The target is a nickel uptake substrate-specific transmembrane region domain protein from Gammaproteobacteria, possibly one domain of it: MIAALLGVSVMAQAHEVWVATPAQLASNSILKADLAYGDYPYVEKIPEKRLAIFPPMEIINQDGEMQTLVQKGENYQYQSEKPLKDGSYWVTATYKPTFWSQNNEGWKMENLQGTPNAFYCEQTQMFGKAFSVVGKNH

The starting design is an 82-residue minibinder: MSEEYKYVLTFRYNPRGVDFSKQVSIERDRLEIGAEMNWQETTGSPYGTIYALVRSEDEARKLREKLVDKYGLEFVSLEELP

Predicted starting complex, target first:
Amino acid sequence: MIAALLGVSVMAQAHEVWVATPAQLASNSILKADLAYGDYPYVEKIPEKRLAIFPPMEIINQDGEMQTLVQKGENYQYQSEKPLKDGSYWVTATYKPTFWSQNNEGWKMENLQGTPNAFYCEQTQMFGKAFSVVGKNH
Amino acid sequence: MSEEYKYVLTFRYNPRGVDFSKQVSIERDRLEIGAEMNWQETTGSPYGTIYALVRSEDEARKLREKLVDKYGLEFVSLEELP
């Protein structure tokens, strides 16, 4: 029997990962961004045991060039290593994947070994991103 | 600076139907309105989610109209923050 819970994901206080960063920055700025986790827009503290789930944030410029941000300050605080050139950037955060396997009893947060007779397994990860513009942009 | 965000809007988009150029266009339009915006995707989901913050019902209406009418995104909800 399928419970009515399938239709309530919006109402279940589901957690998201996202990026807190300024939408606009002056030319030659260091981009600073916080990795945020919680119930948007409310940020929650990430338990120490869960910190390894979140790899360093990255930025991607207009040409598809990627840089990894460096951690500086608190463990959720990141910044670019150097001032950024003028342009548009996507700033990204990642929640590392969890395994979900499905058998005729339903979904389990386990790999194939932990789900007898599984006919489907996926590795689900979450991404958040925000847009930031460096310099005068028009 | 003197005004705080009061509303959260949620939209869904089809990642296959919103290429990079379209994403940039959406971002420039929300900047003109003054909205904050965050995009989220979960692997295995057929759609991504956009969360936006706006300061007024007028900004919410403008953003909703823009994203739905110009870009065909699905409006999901508007919630007032406490």

The site consists mostly of target strands. Binder strand 2 pairs with the target backbone at Q125, F127 and K129, helix 1 lies over target W90 and F131, and strands 1 and 3 meet a target loop at Y40 and P41. Every structure and binding outcome here comes from computational prediction, with nothing measured. Each mutant is compared with the baseline, the best design so far.

## Mutant 1

V8I+F20M+R30E is predicted to impair binding severely. Binder I8 loses target P41, M20 loses target Q62, and E30 cannot donate arginine's hydrogen bond to the target F131 backbone. Binder E27 and W39 also leave target W90, so the cost may be spread widely.

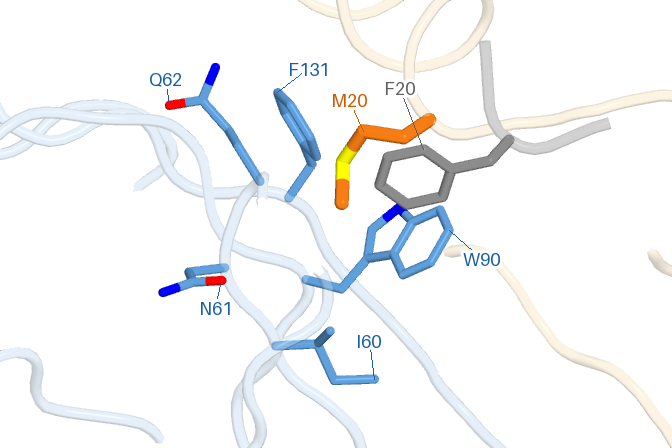
F20M near target Q62, W90 and F131, with the old side chain gray, the new one orange and target residues blue. Throughout, dashed lines are the polar contacts of just the one model drawn; the description keeps to bonds found in a majority of the models.

## Mutant 2

M37R is computed to be unfavorable. The strand 2 methionine only grazes target A130, and arginine finds no stable partner. So small a contact difference leaves the result unexplained.

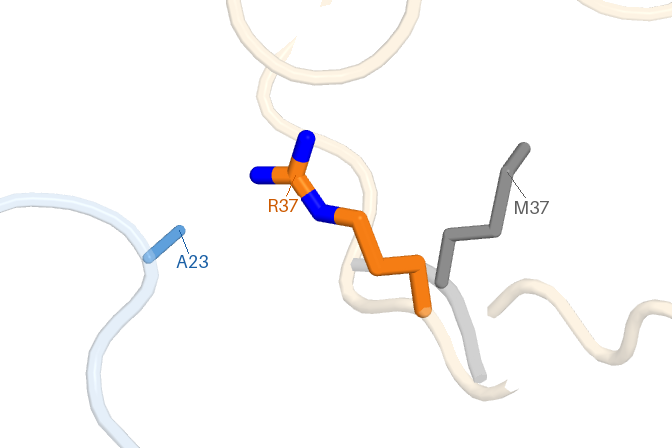
M37R with target A23.

## Mutant 3

E27L+E41I+L81K is far less likely to bind, by the model. In the baseline, binder E27 rests on target W90 and F131, E41 pairs with the target F127 backbone, and L81 covers target P41 and Y42. The mutant cannot be placed reliably, so the damage cannot be traced.

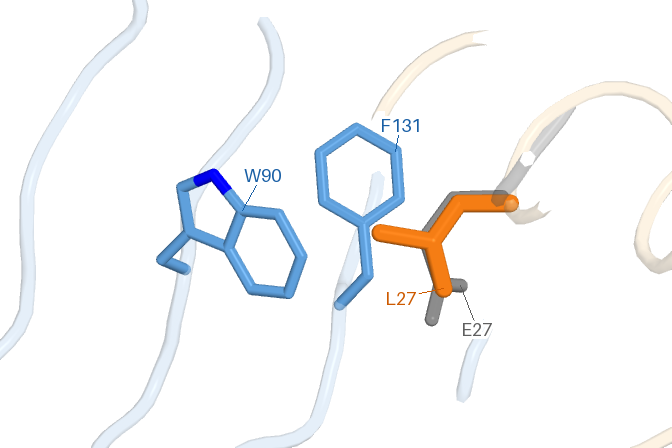
E27L beside target W90 and F131.

## Mutant 4

R28K+N38F+E41Y is expected to reduce affinity. Binder K28 loses marginal contacts, while Y41 keeps the strand pairing and adds packing on target F127. Binder F38 touches target V17, W18 and G128 but gives up asparagine's hydrogen bond to the target V19 backbone, a loss that may outweigh the aromatic packing.

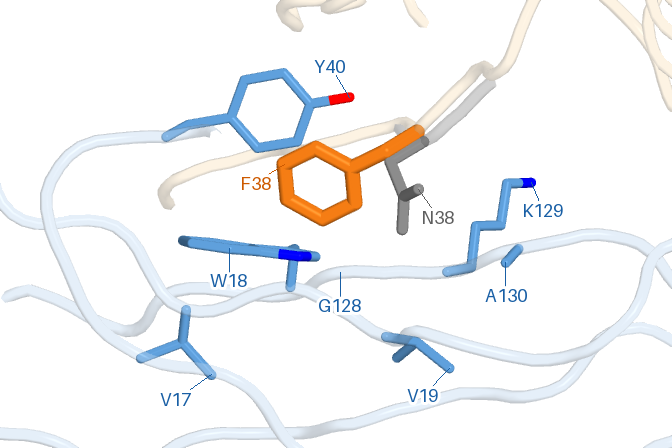
N38F among target V17, W18, V19 and G128.

## Mutant 5

The model rates F20Y+M37F+Q40E as highly unfavorable. Binder Y20 keeps target W90 but loses Q62, and F37 makes no lasting contact. Binder E40 still lies against target E16, so repulsion between like charges may contribute.

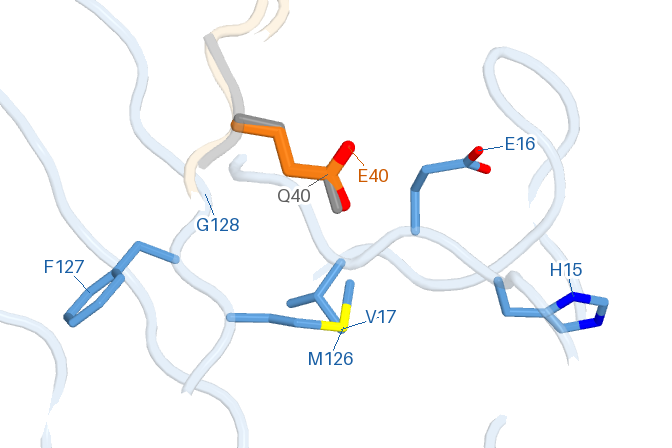
Q40E next to target E16 and F127.

## Mutant 6

T42M is predicted to impair binding. The longer side chain keeps target M126 and also reaches target V10, so the contacts do not account for the decline. One possibility is that β-branched threonine better supports the end of strand 2.

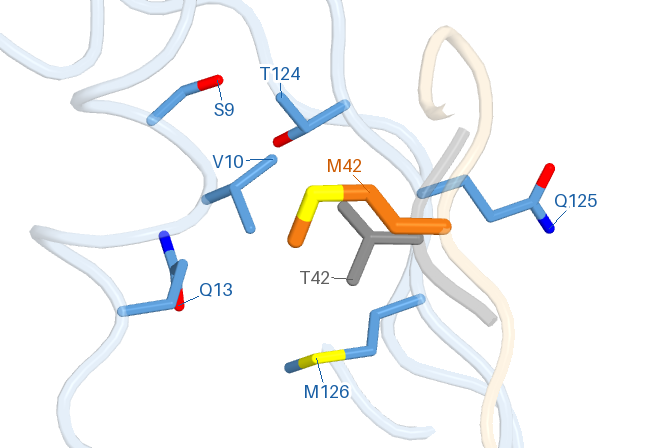
T42M with target V10, Q125 and M126.

## Mutant 7

With N38Y, expected affinity falls sharply, and no dependable pose emerges. The original asparagine sits against target W18 and Y40 while hydrogen bonding to the target V19 backbone. Like the phenylalanine in mutant 4, tyrosine probably cannot reproduce this compact polar fit.

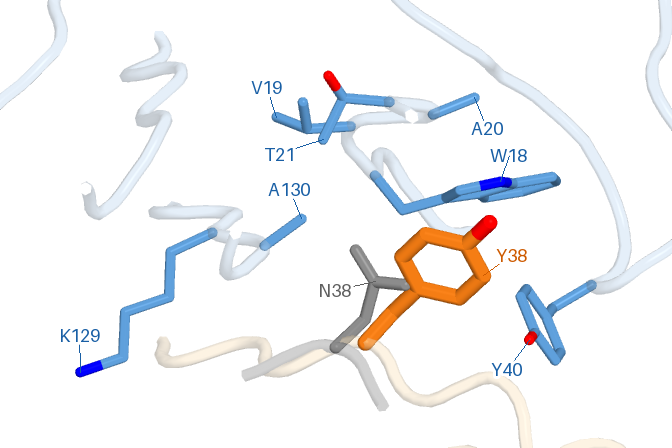
N38Y near target W18, V19 and Y40.

## Mutant 8

R28M is predicted to improve binding greatly. On helix 1, arginine only brushes target S88, N137 and H138, whereas methionine packs against target F131. A flexible, uncharged side chain plausibly suits that aromatic ring better than arginine or the lysine tried earlier. R28M enters the baseline.

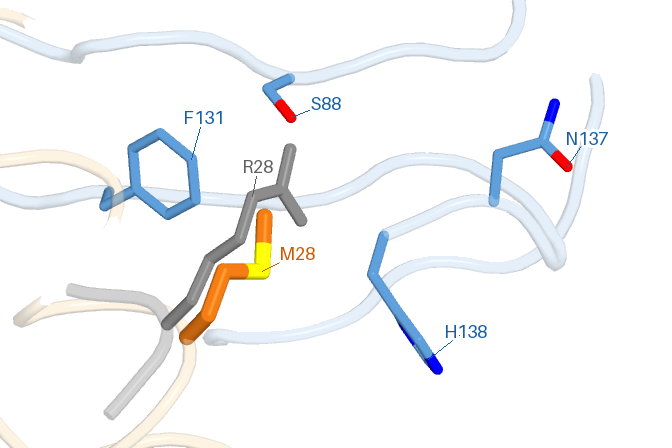
R28M with target S88, F131, N137 and H138.

## Mutant 9

F20E+Q40L+G44S is computed to be favorable. Binder E20 stays against target W90 and adds a hydrogen bond, presumably to the indole NH. Binder L40 retains target E16, and loop residue S44 grazes target T124. Binder T42 trades packing on target M126 for a hydrogen bond to the Q125 backbone. Credit cannot be divided here, and all three changes join the baseline.

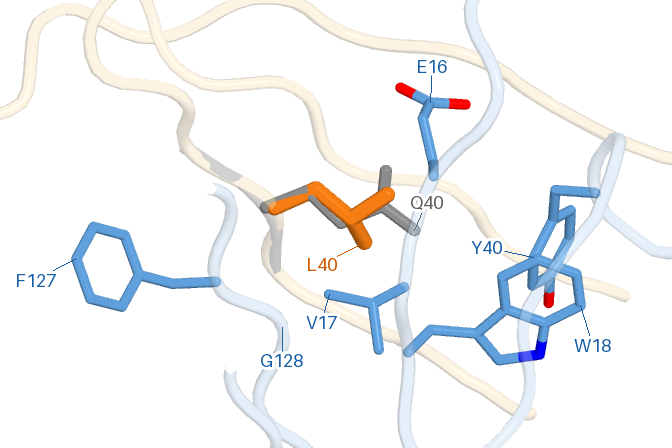
Q40L near target E16, W18 and Y40.

## Mutant 10

L31I leaves predicted binding about the same. Leucine on helix 1 contacts target A23, F131 and V133, while isoleucine contacts target A23 and Q24, and binder M28 slips off target F131. This edge of the site seems to tolerate either shape. The baseline keeps leucine.

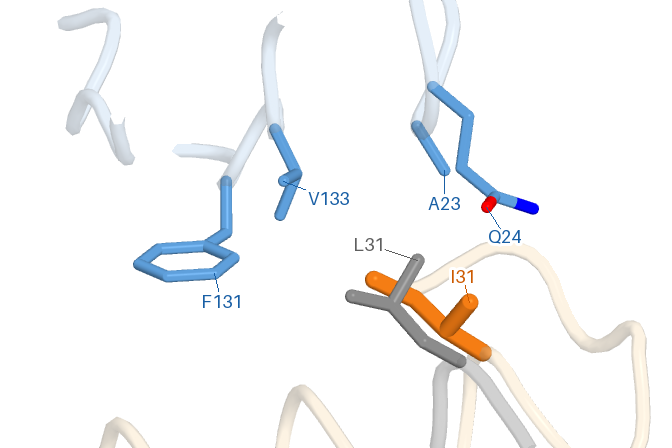
L31I among target A23, Q24, F131 and V133.

## Mutant 11

L40F+T42S+R55K is expected to reduce affinity considerably. Binder F40 moves from target E16 to W18, Y40 and A130. Binder S42 abandons the target Q125 backbone and hydrogen bonds to target E16 and the V17 backbone, while position 55 stays out of contact. These new partners suggest that strand 2 sits differently and less favorably.

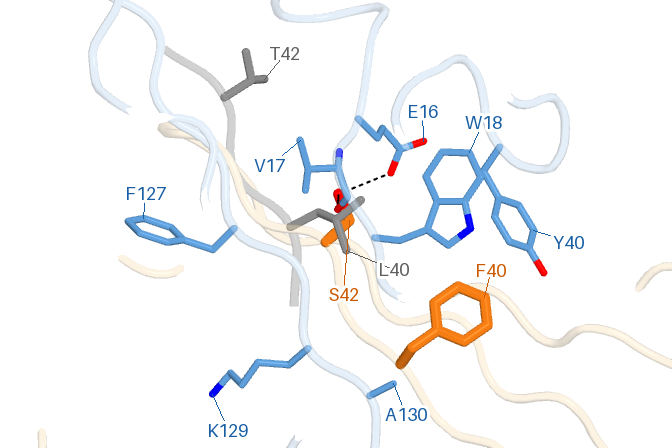
L40F and T42S near target E16, V17 and W18, with the old binder overlaid on the new pose.

## Mutant 12

By the model, E20I+N38D+L40M is much less likely to bind. Binder I20 loses target W90, D38 hydrogen bonds to target Y40 instead of the V19 backbone, and M40 adds target W18 and Y40. The pose shifts, pulling binder Q23 from target W90 and K129, and binder V24 from target F131. The added packing apparently cannot compensate.

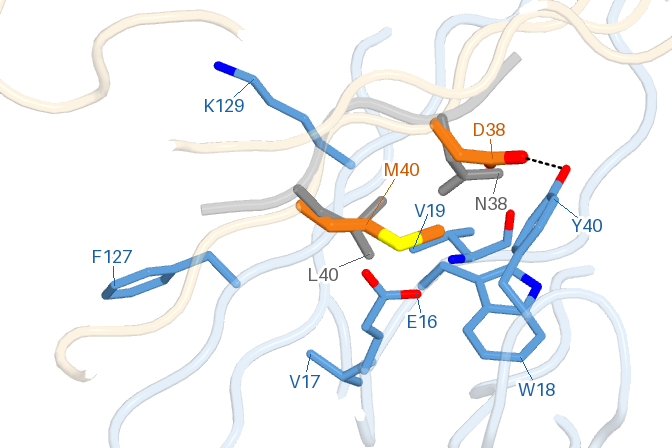
N38D and L40M with target E16, W18, V19 and Y40.

## Mutant 13

R30W is computed to be strongly unfavorable. Tryptophan forms no persistent contact in place of arginine's hydrogen bond to the target F131 backbone, and binder E20 loses its bond to target W90. Position 30 seems to need a long hydrogen-bond donor more than another ring.

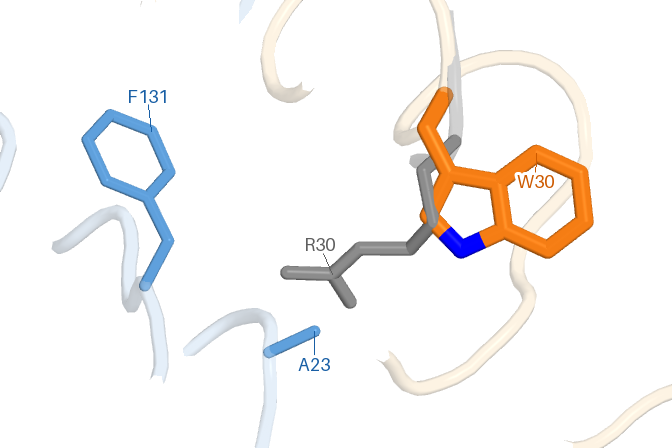
R30W near target A23 and F131.

## Mutant 14

A large drop in affinity is expected for E41Q+A52Q+P82R. Binder Q41 preserves pairing with target F127, Q52 loses a faint contact with target Y40, and the R82 backbone hydrogen bonds to target Y42. Farther away, binder R30 and L31 both release target F131. That may explain the drop, though which change causes it is unclear.

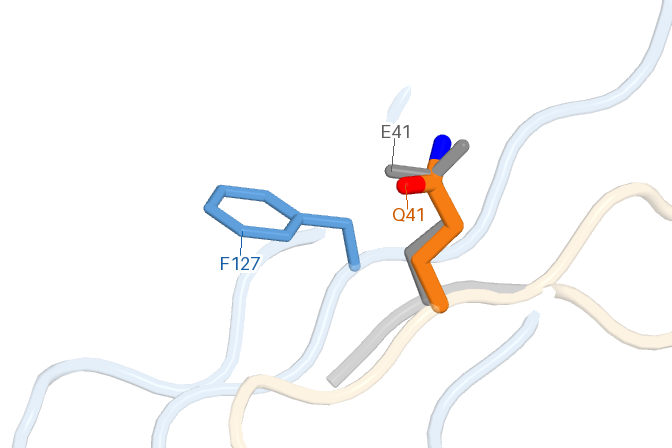
E41Q beside target F127.

## Mutant 15

E20L+E27K+R30K is predicted to impair binding badly. Binder L20 and K27 both lose target W90, and K30 touches target F131 without arginine's hydrogen bond, suggesting that positive charge alone is insufficient. Binder V24 also leaves target F131, and binder L53 leaves target P41.

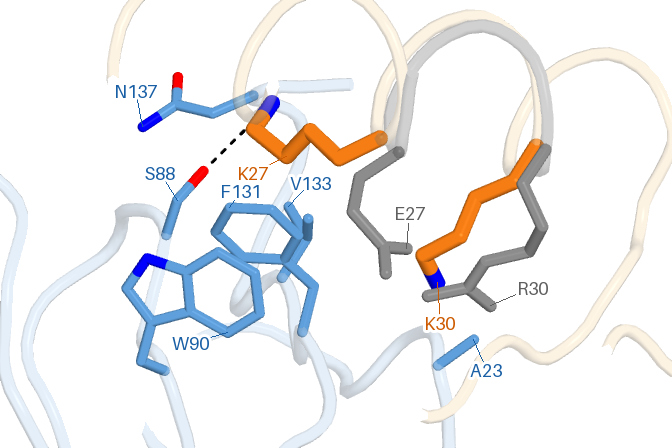
E27K and R30K near target W90 and F131.

## Mutant 16

Q23E+E27D+L40M makes binding less likely, by the model. Binder E23 forms a salt bridge with target K129, and M40 extends to target W18 and Y40. However, neither E23 nor the shorter D27 packs on target W90, and binder L31 loses target F131. Covering these rings may matter more than pairing charges.

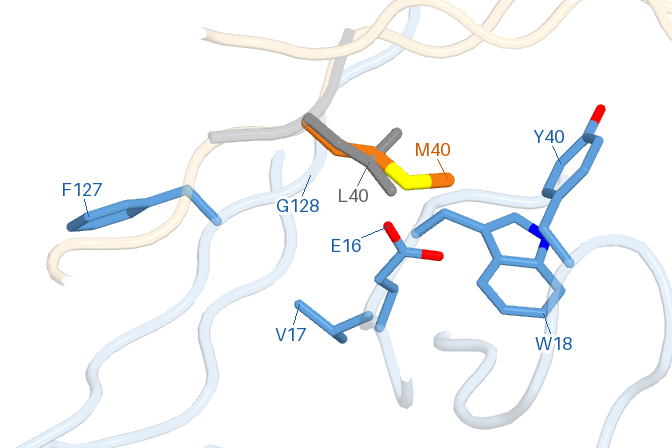
L40M with target E16, W18 and Y40.

## Mutant 17

V8L+E27L+N38Q is computed to be very unfavorable. Binder L27 still covers target W90 and F131, and Q38 keeps the bond to target V19 while adding target Y40. Binder L8 loses target P41, and E20 loses its hydrogen bond to target W90. These modest losses only partly explain so large an effect.

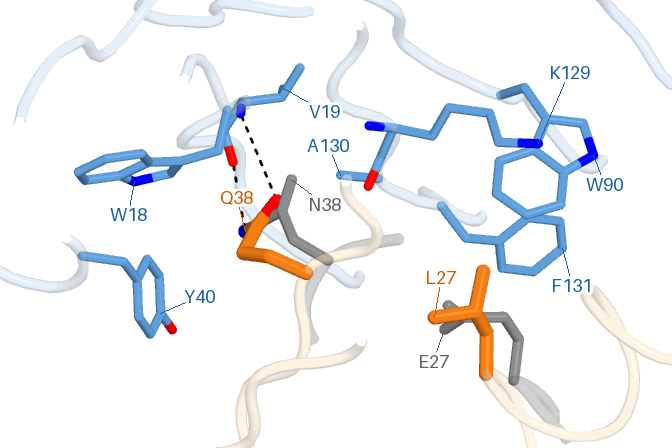
N38Q and E27L with target W18, V19, W90 and F131.

## Mutant 18

E20L is expected to reduce affinity. Leucine keeps neither the packing nor the hydrogen bond with target W90, and the pose shifts. Binder D19, S21 and K22 take over target K129, W90 and F131, respectively, as binder Q23 and V24 disengage. This single change suggests that glutamate helps hold helix 1 in position.

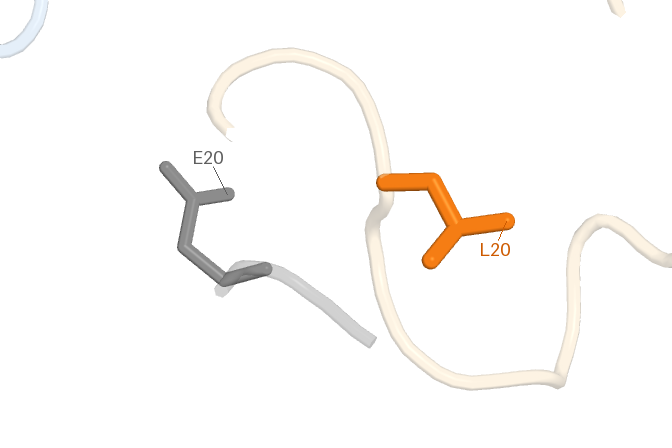
E20L with the old binder overlaid on the new pose, and no target residue near enough to draw.

## What the target wants

The best design is mutant 9, carrying F20E+R28M+Q40L+G44S: MSEEYKYVLTFRYNPRGVDESKQVSIEMDRLEIGAEMNWLETTSSPYGTIYALVRSEDEARKLREKLVDKYGLEFVSLEELP

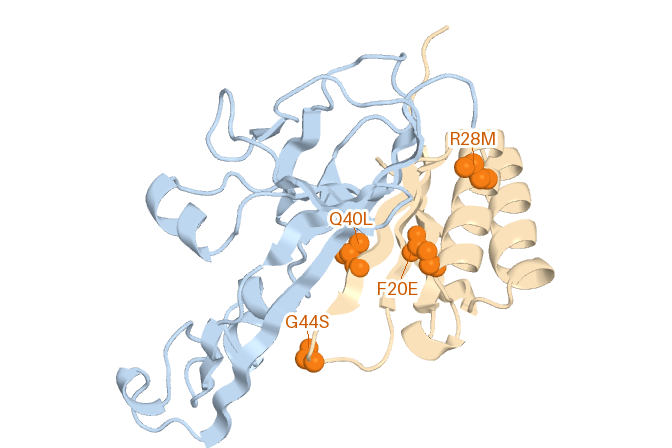
The final complex, with the target pale blue, the binder pale orange and side chains that differ from the start as orange spheres.

Its interface is modelled with confidence, and it is predicted to bind far better than the starting design.

The predictions favor a helix that covers both target W90 and F131. Binder V24, M28 and L31 supply nonpolar packing on target F131, with methionine at 28 the clearest single gain and isoleucine tolerated at 31. Binder E20, Q23 and E27 lie against target W90, where glutamate at 20 also accepts a hydrogen bond. Binder R30 donates one to the target F131 backbone.

Along the target's strand edge, the predictions favor backbone pairing through binder W39, E41 and T43, a compact asparagine at 38 bonded to target V19, and threonine at 42. Leucine at binder position 40 suits the spot beside target E16, though it is never tested alone. Binder V8, Y51, L53 and L81 provide hydrophobic cover for target Y40 and P41.

On the binder, the single changes argue against tyrosine at 38, tryptophan at 30, leucine at 20, arginine at 37 and methionine at 42. Combined changes cast weaker doubt on larger residues at 8, on replacing E27, and on an acid facing target E16. In these predictions, extra contacts tend not to pay when they come at the cost of existing hydrogen bonds or packing on the target's aromatic rings.